Engineer: The target is a lipid/polyisoprenoid-binding YceI-like domain-containing protein from Chryseobacterium, possibly just one domain of it: MKIDKIKDSLAEKISNDYGTWHTVLNNTQSKNYVCNHWKVEINPRDIEIDIPNGTFSANDGFFSSNVKLGSSSDEKDIFYNKAFTAKGKFEFETKFDNASSLKIGEIDIEIEIDIF

The starting design is a 94-residue minibinder: NSIEHIIEFERVANKILHILVKEIKKRAKEYKEKGDLNIEKLIKEMYPLLEKLVDKYFNSEIFSDKERERLKKKVFREMKKNVRVFVKRAEREN

The two are predicted to dock like this:
Amino acid sequence: MKIDKIKDSLAEKISNDYGTWHTVLNNTQSKNYVCNHWKVEINPRDIEIDIPNGTFSANDGFFSSNVKLGSSSDEKDIFYNKAFTAKGKFEFETKFDNASSLKIGEIDIEIEIDIF
Amino acid sequence: NSIEHIIEFERVANKILHILVKEIKKRAKEYKEKGDLNIEKLIKEMYPLLEKLVDKYFNSEIFSDKERERLKKKVFREMKKNVRVFVKRAEREN
């Protein structure tokens, strides 16, 4: 069992869960903001895992984006640089604790984007 | 408050934070190389810059003193989180 490879896989899967991030951003953005591109950075070493219980906590994640406000003729840039935490559950599809068979469930993202 | 008022508040807050994050990244790297990297020290150093940026970008003709303090508290909270993030990253990179 390689803990570091599990953490690397978790960091990648959390960062690339575009559906979750899209949902989080839609729940915290007003209709006046359009955020089509963002970057999520997680240091795998900051991920805490509990293999018997199948849980993870990614602390000190970093979200960055350049959000455009308004129409194409009157757009203004808003820069978001926010720390976040991500928590959730994971499991392996095989009996081996193998990073390639790792699946994550619903991710609970805590991030402060102060949009209405 | 109008929507435009709220959006302008958020724009100023996030513009200031963006500048602070760039400087945090720079100083964390510099202090790591000098062997003088410390979260509390970096926070103390960044606070005067935060105040200068508020003075530069915050329009007191549009926003109240109460809103000015709210912006400072909000940006400072986020600034501290970012200091921790980038100090830990700098420590990881030997």

Where do they meet?

Analyst: On a patch of target strands and loops. The binder's first helix lies against the target's L69, F116 and the stretch from K76 to K82. Its third helix covers the target's F62 and pairs lysines and arginines with the acids E41, D46, D60, E112 and D114. Every structure and change in binding here is computed, and none is measured.

Engineer: What does R11K do in the binder's first helix?

Analyst: Predicted affinity falls. R11 rests against the target's K76 and I78, despite sharing K76's charge. With lysine, the model finds no convincing placement for the binder. Arginine's broad tip may pack better here.

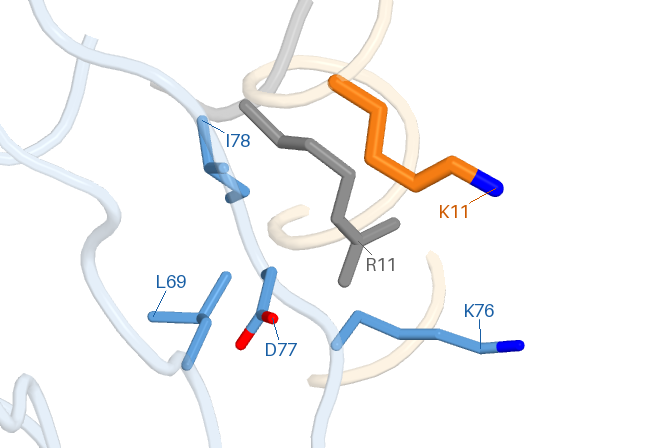
R11K beside the target's L69, K76, D77 and I78, with the old side chain gray, the new one orange and target residues blue. Dashes in these pictures mark polar contacts in a single prediction; only those that persist from model to model count as bonds in the text.

Engineer: And R11Q?

Analyst: It also scores below the incumbent, our best design so far, which is still the starting one. Glutamine removes the like charge near the target's K76, yet leaves the docking uncertain. In this pose, arginine's packing may be worth more than the repulsion costs.

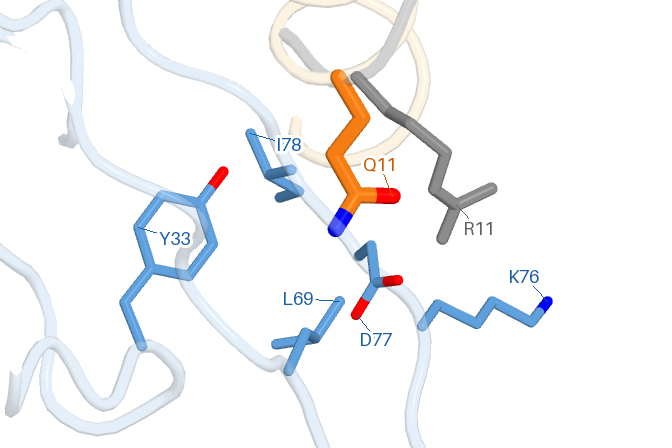
R11Q overlaid on the earlier pose, near the target's Y33, K76 and I78.

Engineer: How about R84E, in the third helix?

Analyst: That design is less likely to bind, by the model. R84 forms a salt bridge with the target's D60. Glutamate turns that attraction into probable repulsion, and no reliable pose emerges.

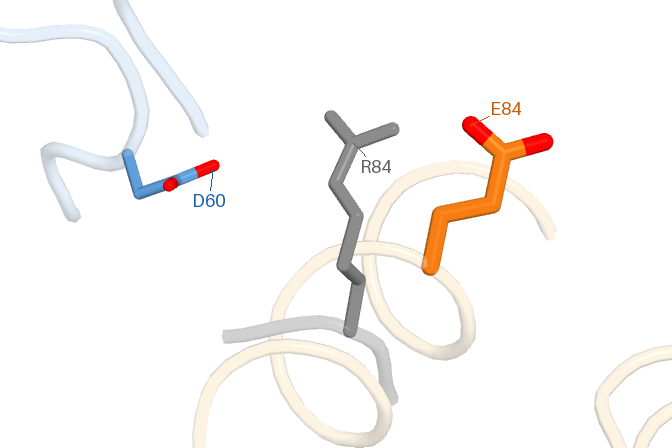
R84E with the target's D60.

Engineer: What happens with N14F?

Analyst: It lowers predicted affinity. N14, in the first helix, nestles against the target's I78, F79 and Y80 and hydrogen-bonds to its K82. Those greasy neighbors might seem to invite phenylalanine, but the ring is bulkier and cannot make that bond. Either could explain why the binder no longer settles.

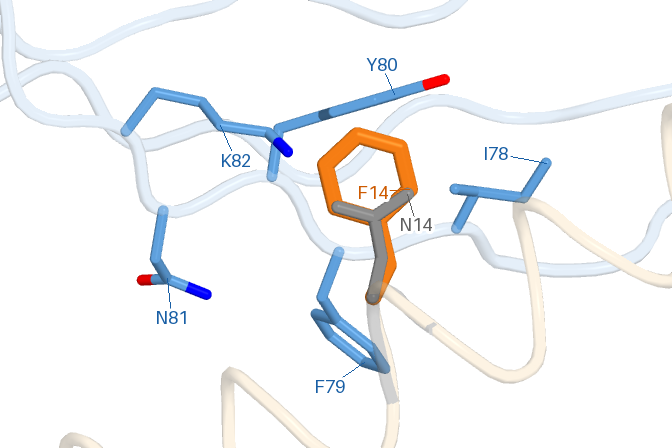
N14F overlaid on the earlier pose, beside target residues I78 to K82.

Engineer: Suppose E10R and R92L go in together?

Analyst: The pair scores below the incumbent. E10, in the first helix, only grazes the target's Y33 and D114, while R92, in the third, brushes its N43 and R45. Such faint contacts don't explain the resulting doubt over the pose, and neither replacement can be singled out.

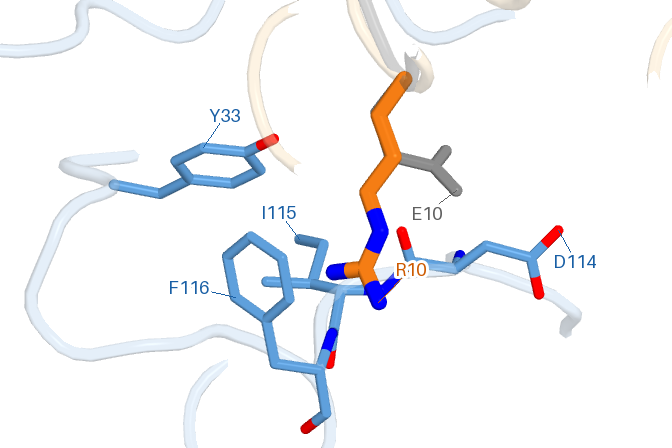
E10R overlaid on the earlier pose, near the target's Y33, D114, I115 and F116.

Engineer: What about E78L?

Analyst: The model makes binding less likely. The binder's E78, in the third helix, lies against the target's K82 but also near its like-charged E112. Leucine removes that repulsion, yet has no dependable pose. An acid beside the lysine may be useful on balance.

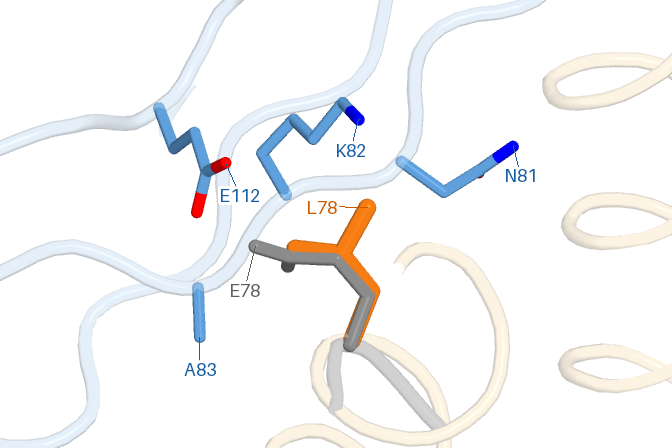
E78L overlaid on the earlier pose, with the target's N81, K82, A83 and E112.

Engineer: And R89P?

Analyst: Predicted affinity drops. R89 holds the target's E41 through both a salt bridge and a hydrogen bond to its backbone. Proline can supply neither and may distort the end of the third helix, consistent with the uncertain placement.

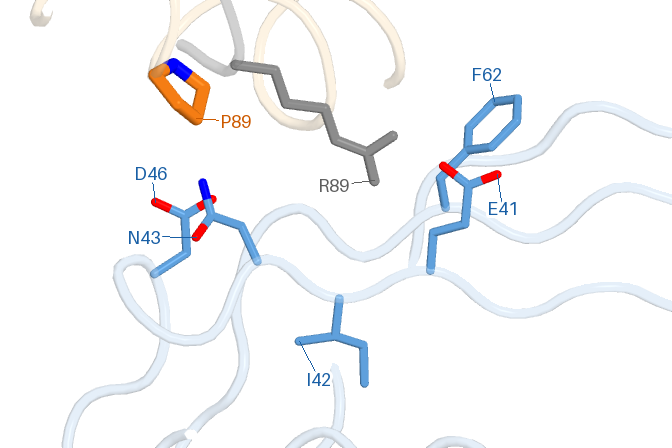
R89P overlaid on the earlier pose, near the target's E41, N43 and F62.

Engineer: How does I6V fare?

Analyst: It scores below the incumbent. I6, early in the first helix, leans on the target's F116. Valine is one carbon smaller and perhaps falls short of the ring, though without a trustworthy pose that remains an inference.

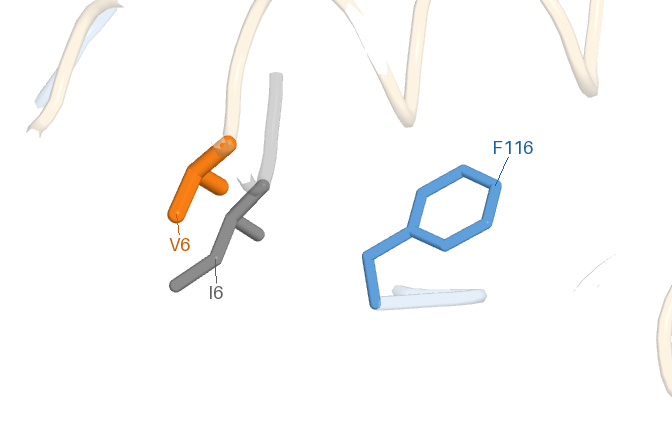
I6V with the target's F116.

Engineer: What do V21D and K74E do together?

Analyst: They reduce predicted affinity. V21, in the first helix, touches the target's N81, and K74, in the third, pairs with its D114. One replacement puts charge into a packing contact and the other sets acid against acid. Either or both could account for the lack of a clear pose.

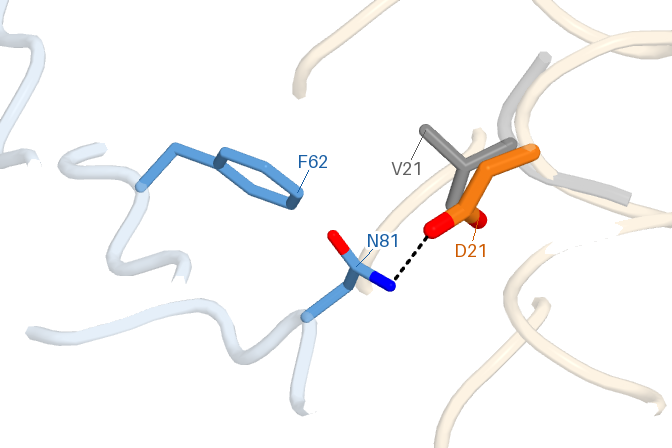
V21D near the target's F62 and N81.

Engineer: And H18N with R92D?

Analyst: This design is less likely to bind, by the model, and its position is unresolved. H18, in the first helix, sits on the target's F79 and hydrogen-bonds to its N81. Asparagine lacks the ring, while aspartate reverses the charge of the binder's peripheral R92. Their effects can't be separated.

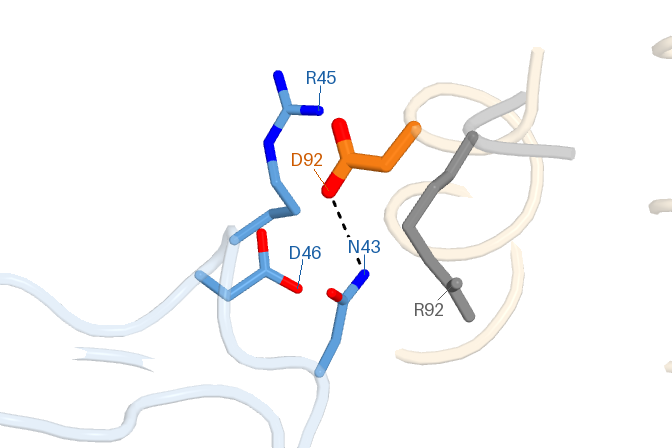
R92D near the target's N43, R45 and D46.

Engineer: What about H18A alone?

Analyst: Predicted affinity falls here too, with no firm docking. Alanine gives up both the ring against the target's F79 and the hydrogen bond to its N81, so histidine seems to support the starting pose. None of the replacements so far is kept.

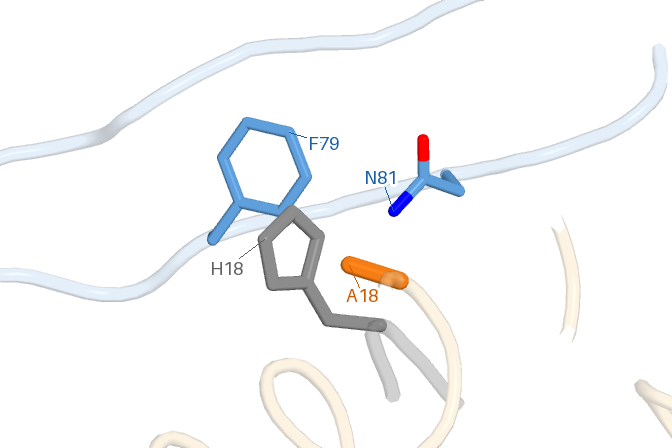
H18A with the target's F79 and N81.

Engineer: What does K15L do?

Analyst: Predicted affinity rises sharply, and this design becomes the incumbent. Neither lysine nor leucine at this first-helix position keeps steady contact with the target, but the whole binder shifts. Its I7 now meets the target's K76, its F9 the target's I115, and its E10 the target's I78. Meanwhile its R11 leaves the target's K76 and I78, and its N14 leaves the target's Y80. Direct contacts at position 15 don't explain the gain. Leucine might alter how the binder's helices sit together.

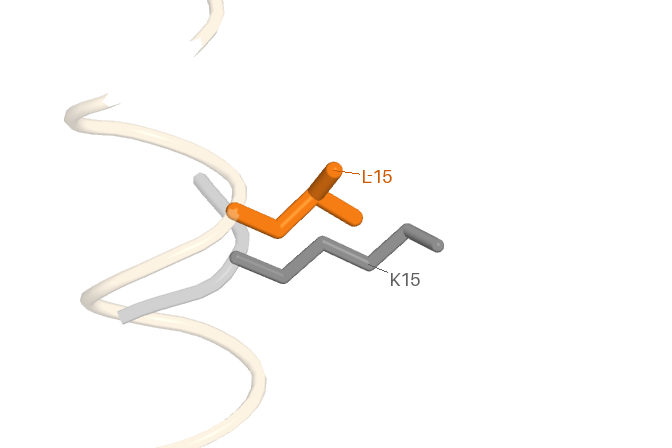
K15L with the earlier binder overlaid on the variant's pose and no target residue close enough to draw.

Engineer: With L15 in place, what does R11K do?

Analyst: Predicted affinity is essentially unchanged, so R11 stays. In the shifted pose, neither side chain has a lasting contact with the target. That probably explains why a replacement that was costly before is now tolerated.

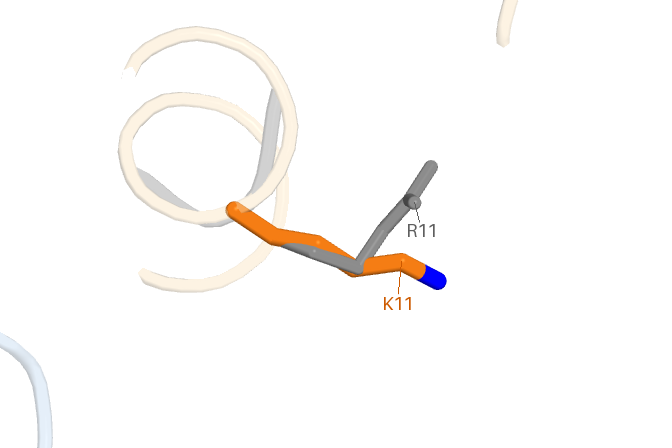
R11K, with no target residue close enough to draw.

Engineer: How about I3D together with E67Y?

Analyst: That design scores far below the incumbent. I3, in the first helix, skims the target's N32 and G70, and E67, in the third, only just reaches its F116. The variant has no credible pose. Putting charge in place of a hydrophobic side chain could be costly, but these light contacts explain little, and the tyrosine may be responsible instead.

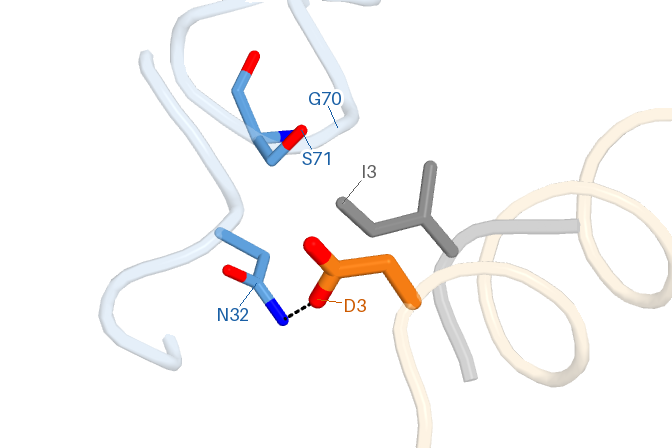
I3D near the target's N32, G70 and S71.

Engineer: And R84P?

Analyst: Binding becomes much less likely, by the model. In the incumbent, R84 rests on the target's D60. Proline removes that long, positive side chain and probably kinks the third helix. As with glutamate here, the binder finds no settled position.

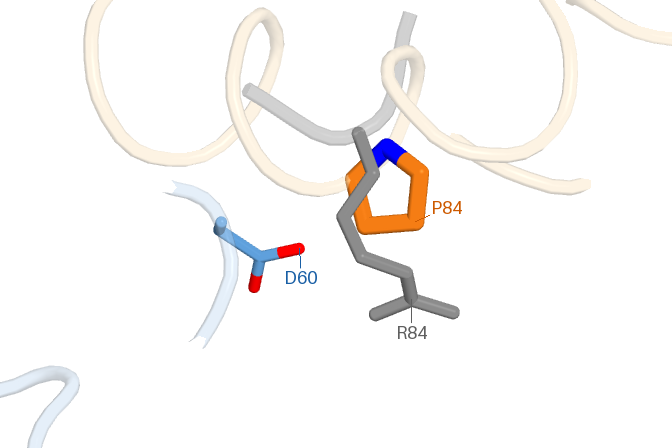
R84P overlaid on the earlier pose, with the target's D60.

Engineer: What happens with R89Y?

Analyst: Predicted affinity falls steeply, and the pose becomes unreliable. R89 still forms its salt bridge with the target's E41. Tyrosine fits a helix far better than proline does, but is also uncharged, so the two results together suggest that the charge pair matters.

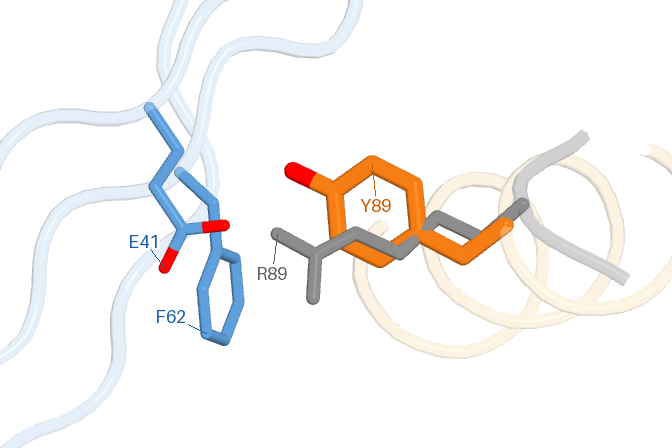
R89Y with the target's E41 and F62.

Engineer: What about I3V and I7V together?

Analyst: The design scores above the incumbent and takes its place. Where I3 only brushed the target's N32 and G70, V3 packs against its L69. V7 keeps I7's contact with the target's K76 and adds its I78. The smaller side chains may let the first helix seat more snugly, though neither can be credited alone.

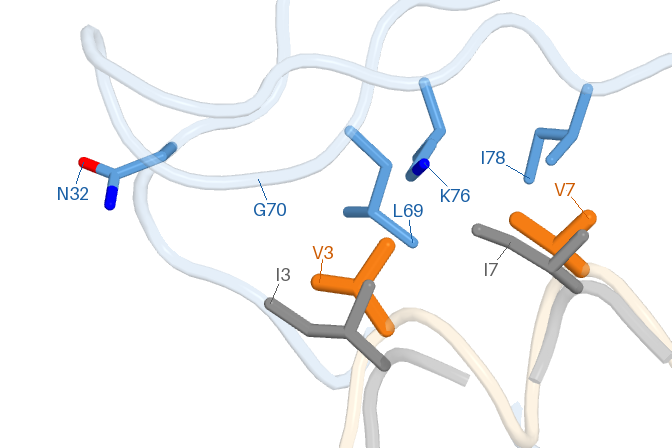
I3V and I7V among the target's N32, L69, G70, K76 and I78.

Engineer: And V7T?

Analyst: It is far less likely to bind, by the model, so V7 stays. Threonine has valine's shape, with a hydroxyl in place of one methyl. It lies on the target's L69 instead of K76 and I78, and the binder shifts. The binder's V3 trades the target's L69 for N32, and its I6 loses the target's I115 and F116. Its E10 reaches the target's F116, while its R11 again approaches the positive K76. A polar group at position 7 seems to unsettle this hydrophobic cluster.

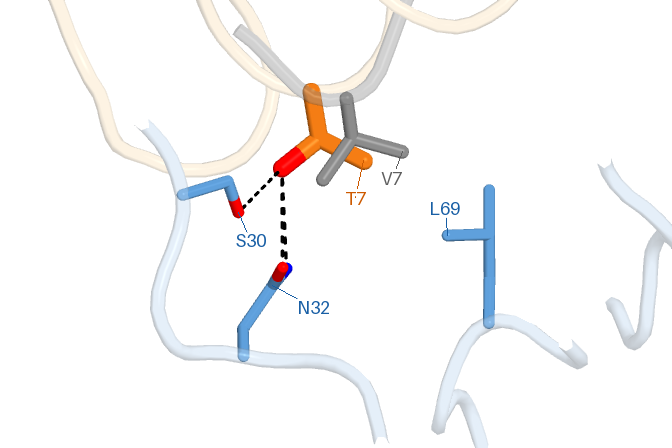
V7T with the earlier binder overlaid on the variant's pose, near the target's S30, N32 and L69.

Engineer: Which design comes out best overall?

Analyst: The one carrying I3V, I7V and K15L. Its predicted affinity is far above the start's, and the model is confident of its interface. Its sequence is: NSVEHIVEFERVANLILHILVKEIKKRAKEYKEKGDLNIEKLIKEMYPLLEKLVDKYFNSEIFSDKERERLKKKVFREMKKNVRVFVKRAEREN

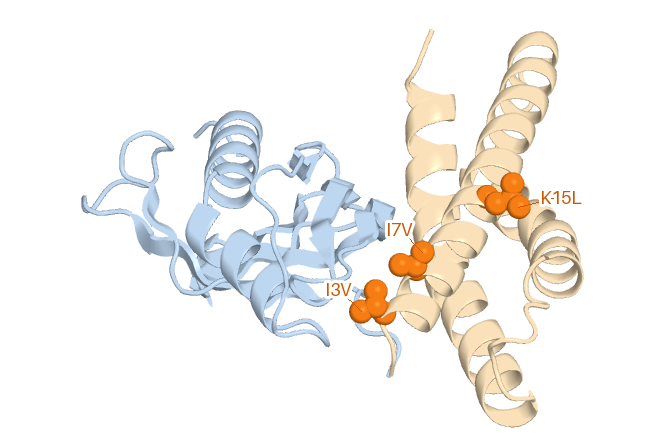
The final complex, with the target pale blue, the binder pale orange and side chains that differ from the start as orange spheres.

Engineer: So what does this target want from a binder?

Analyst: The predictions favor a hydrophobic start to the first helix. The binder's V3, I6, V7 and F9 together cover the target's L69, I78, I115 and F116. Valine suits positions 3 and 7 as a pair, while position 6 favors isoleucine in the starting pose. Further along, polar side chains fit: the binder's E10 pairs with the target's K82, and its N14 hydrogen-bonds to the target's N81 and the backbone of F79. Leucine is favored over lysine at position 15, apparently indirectly.

On the third helix, the predictions favor positive side chains facing the target's acids. The binder's K74, R77 and K81 meet the target's E112, with K81 also reaching E110. Its R84 and K88 meet the target's D60, with K88 also reaching D46, and its R89 pairs with the target's E41. Among these, the binder's E78 needs its negative charge to pair with the target's K82, while its hydrophobic V85 and F86 cover the target's F62. Several of these roles rest on modelled contacts alone.

The predictions argue against a polar side chain at binder position 7, phenylalanine at 14, leucine at 78, an acid or proline at 84, and giving up arginine at 89. Binder positions 11 and 18 are sensitive in the starting pose but drop out of the final interface, so judge each replacement against the pose at hand.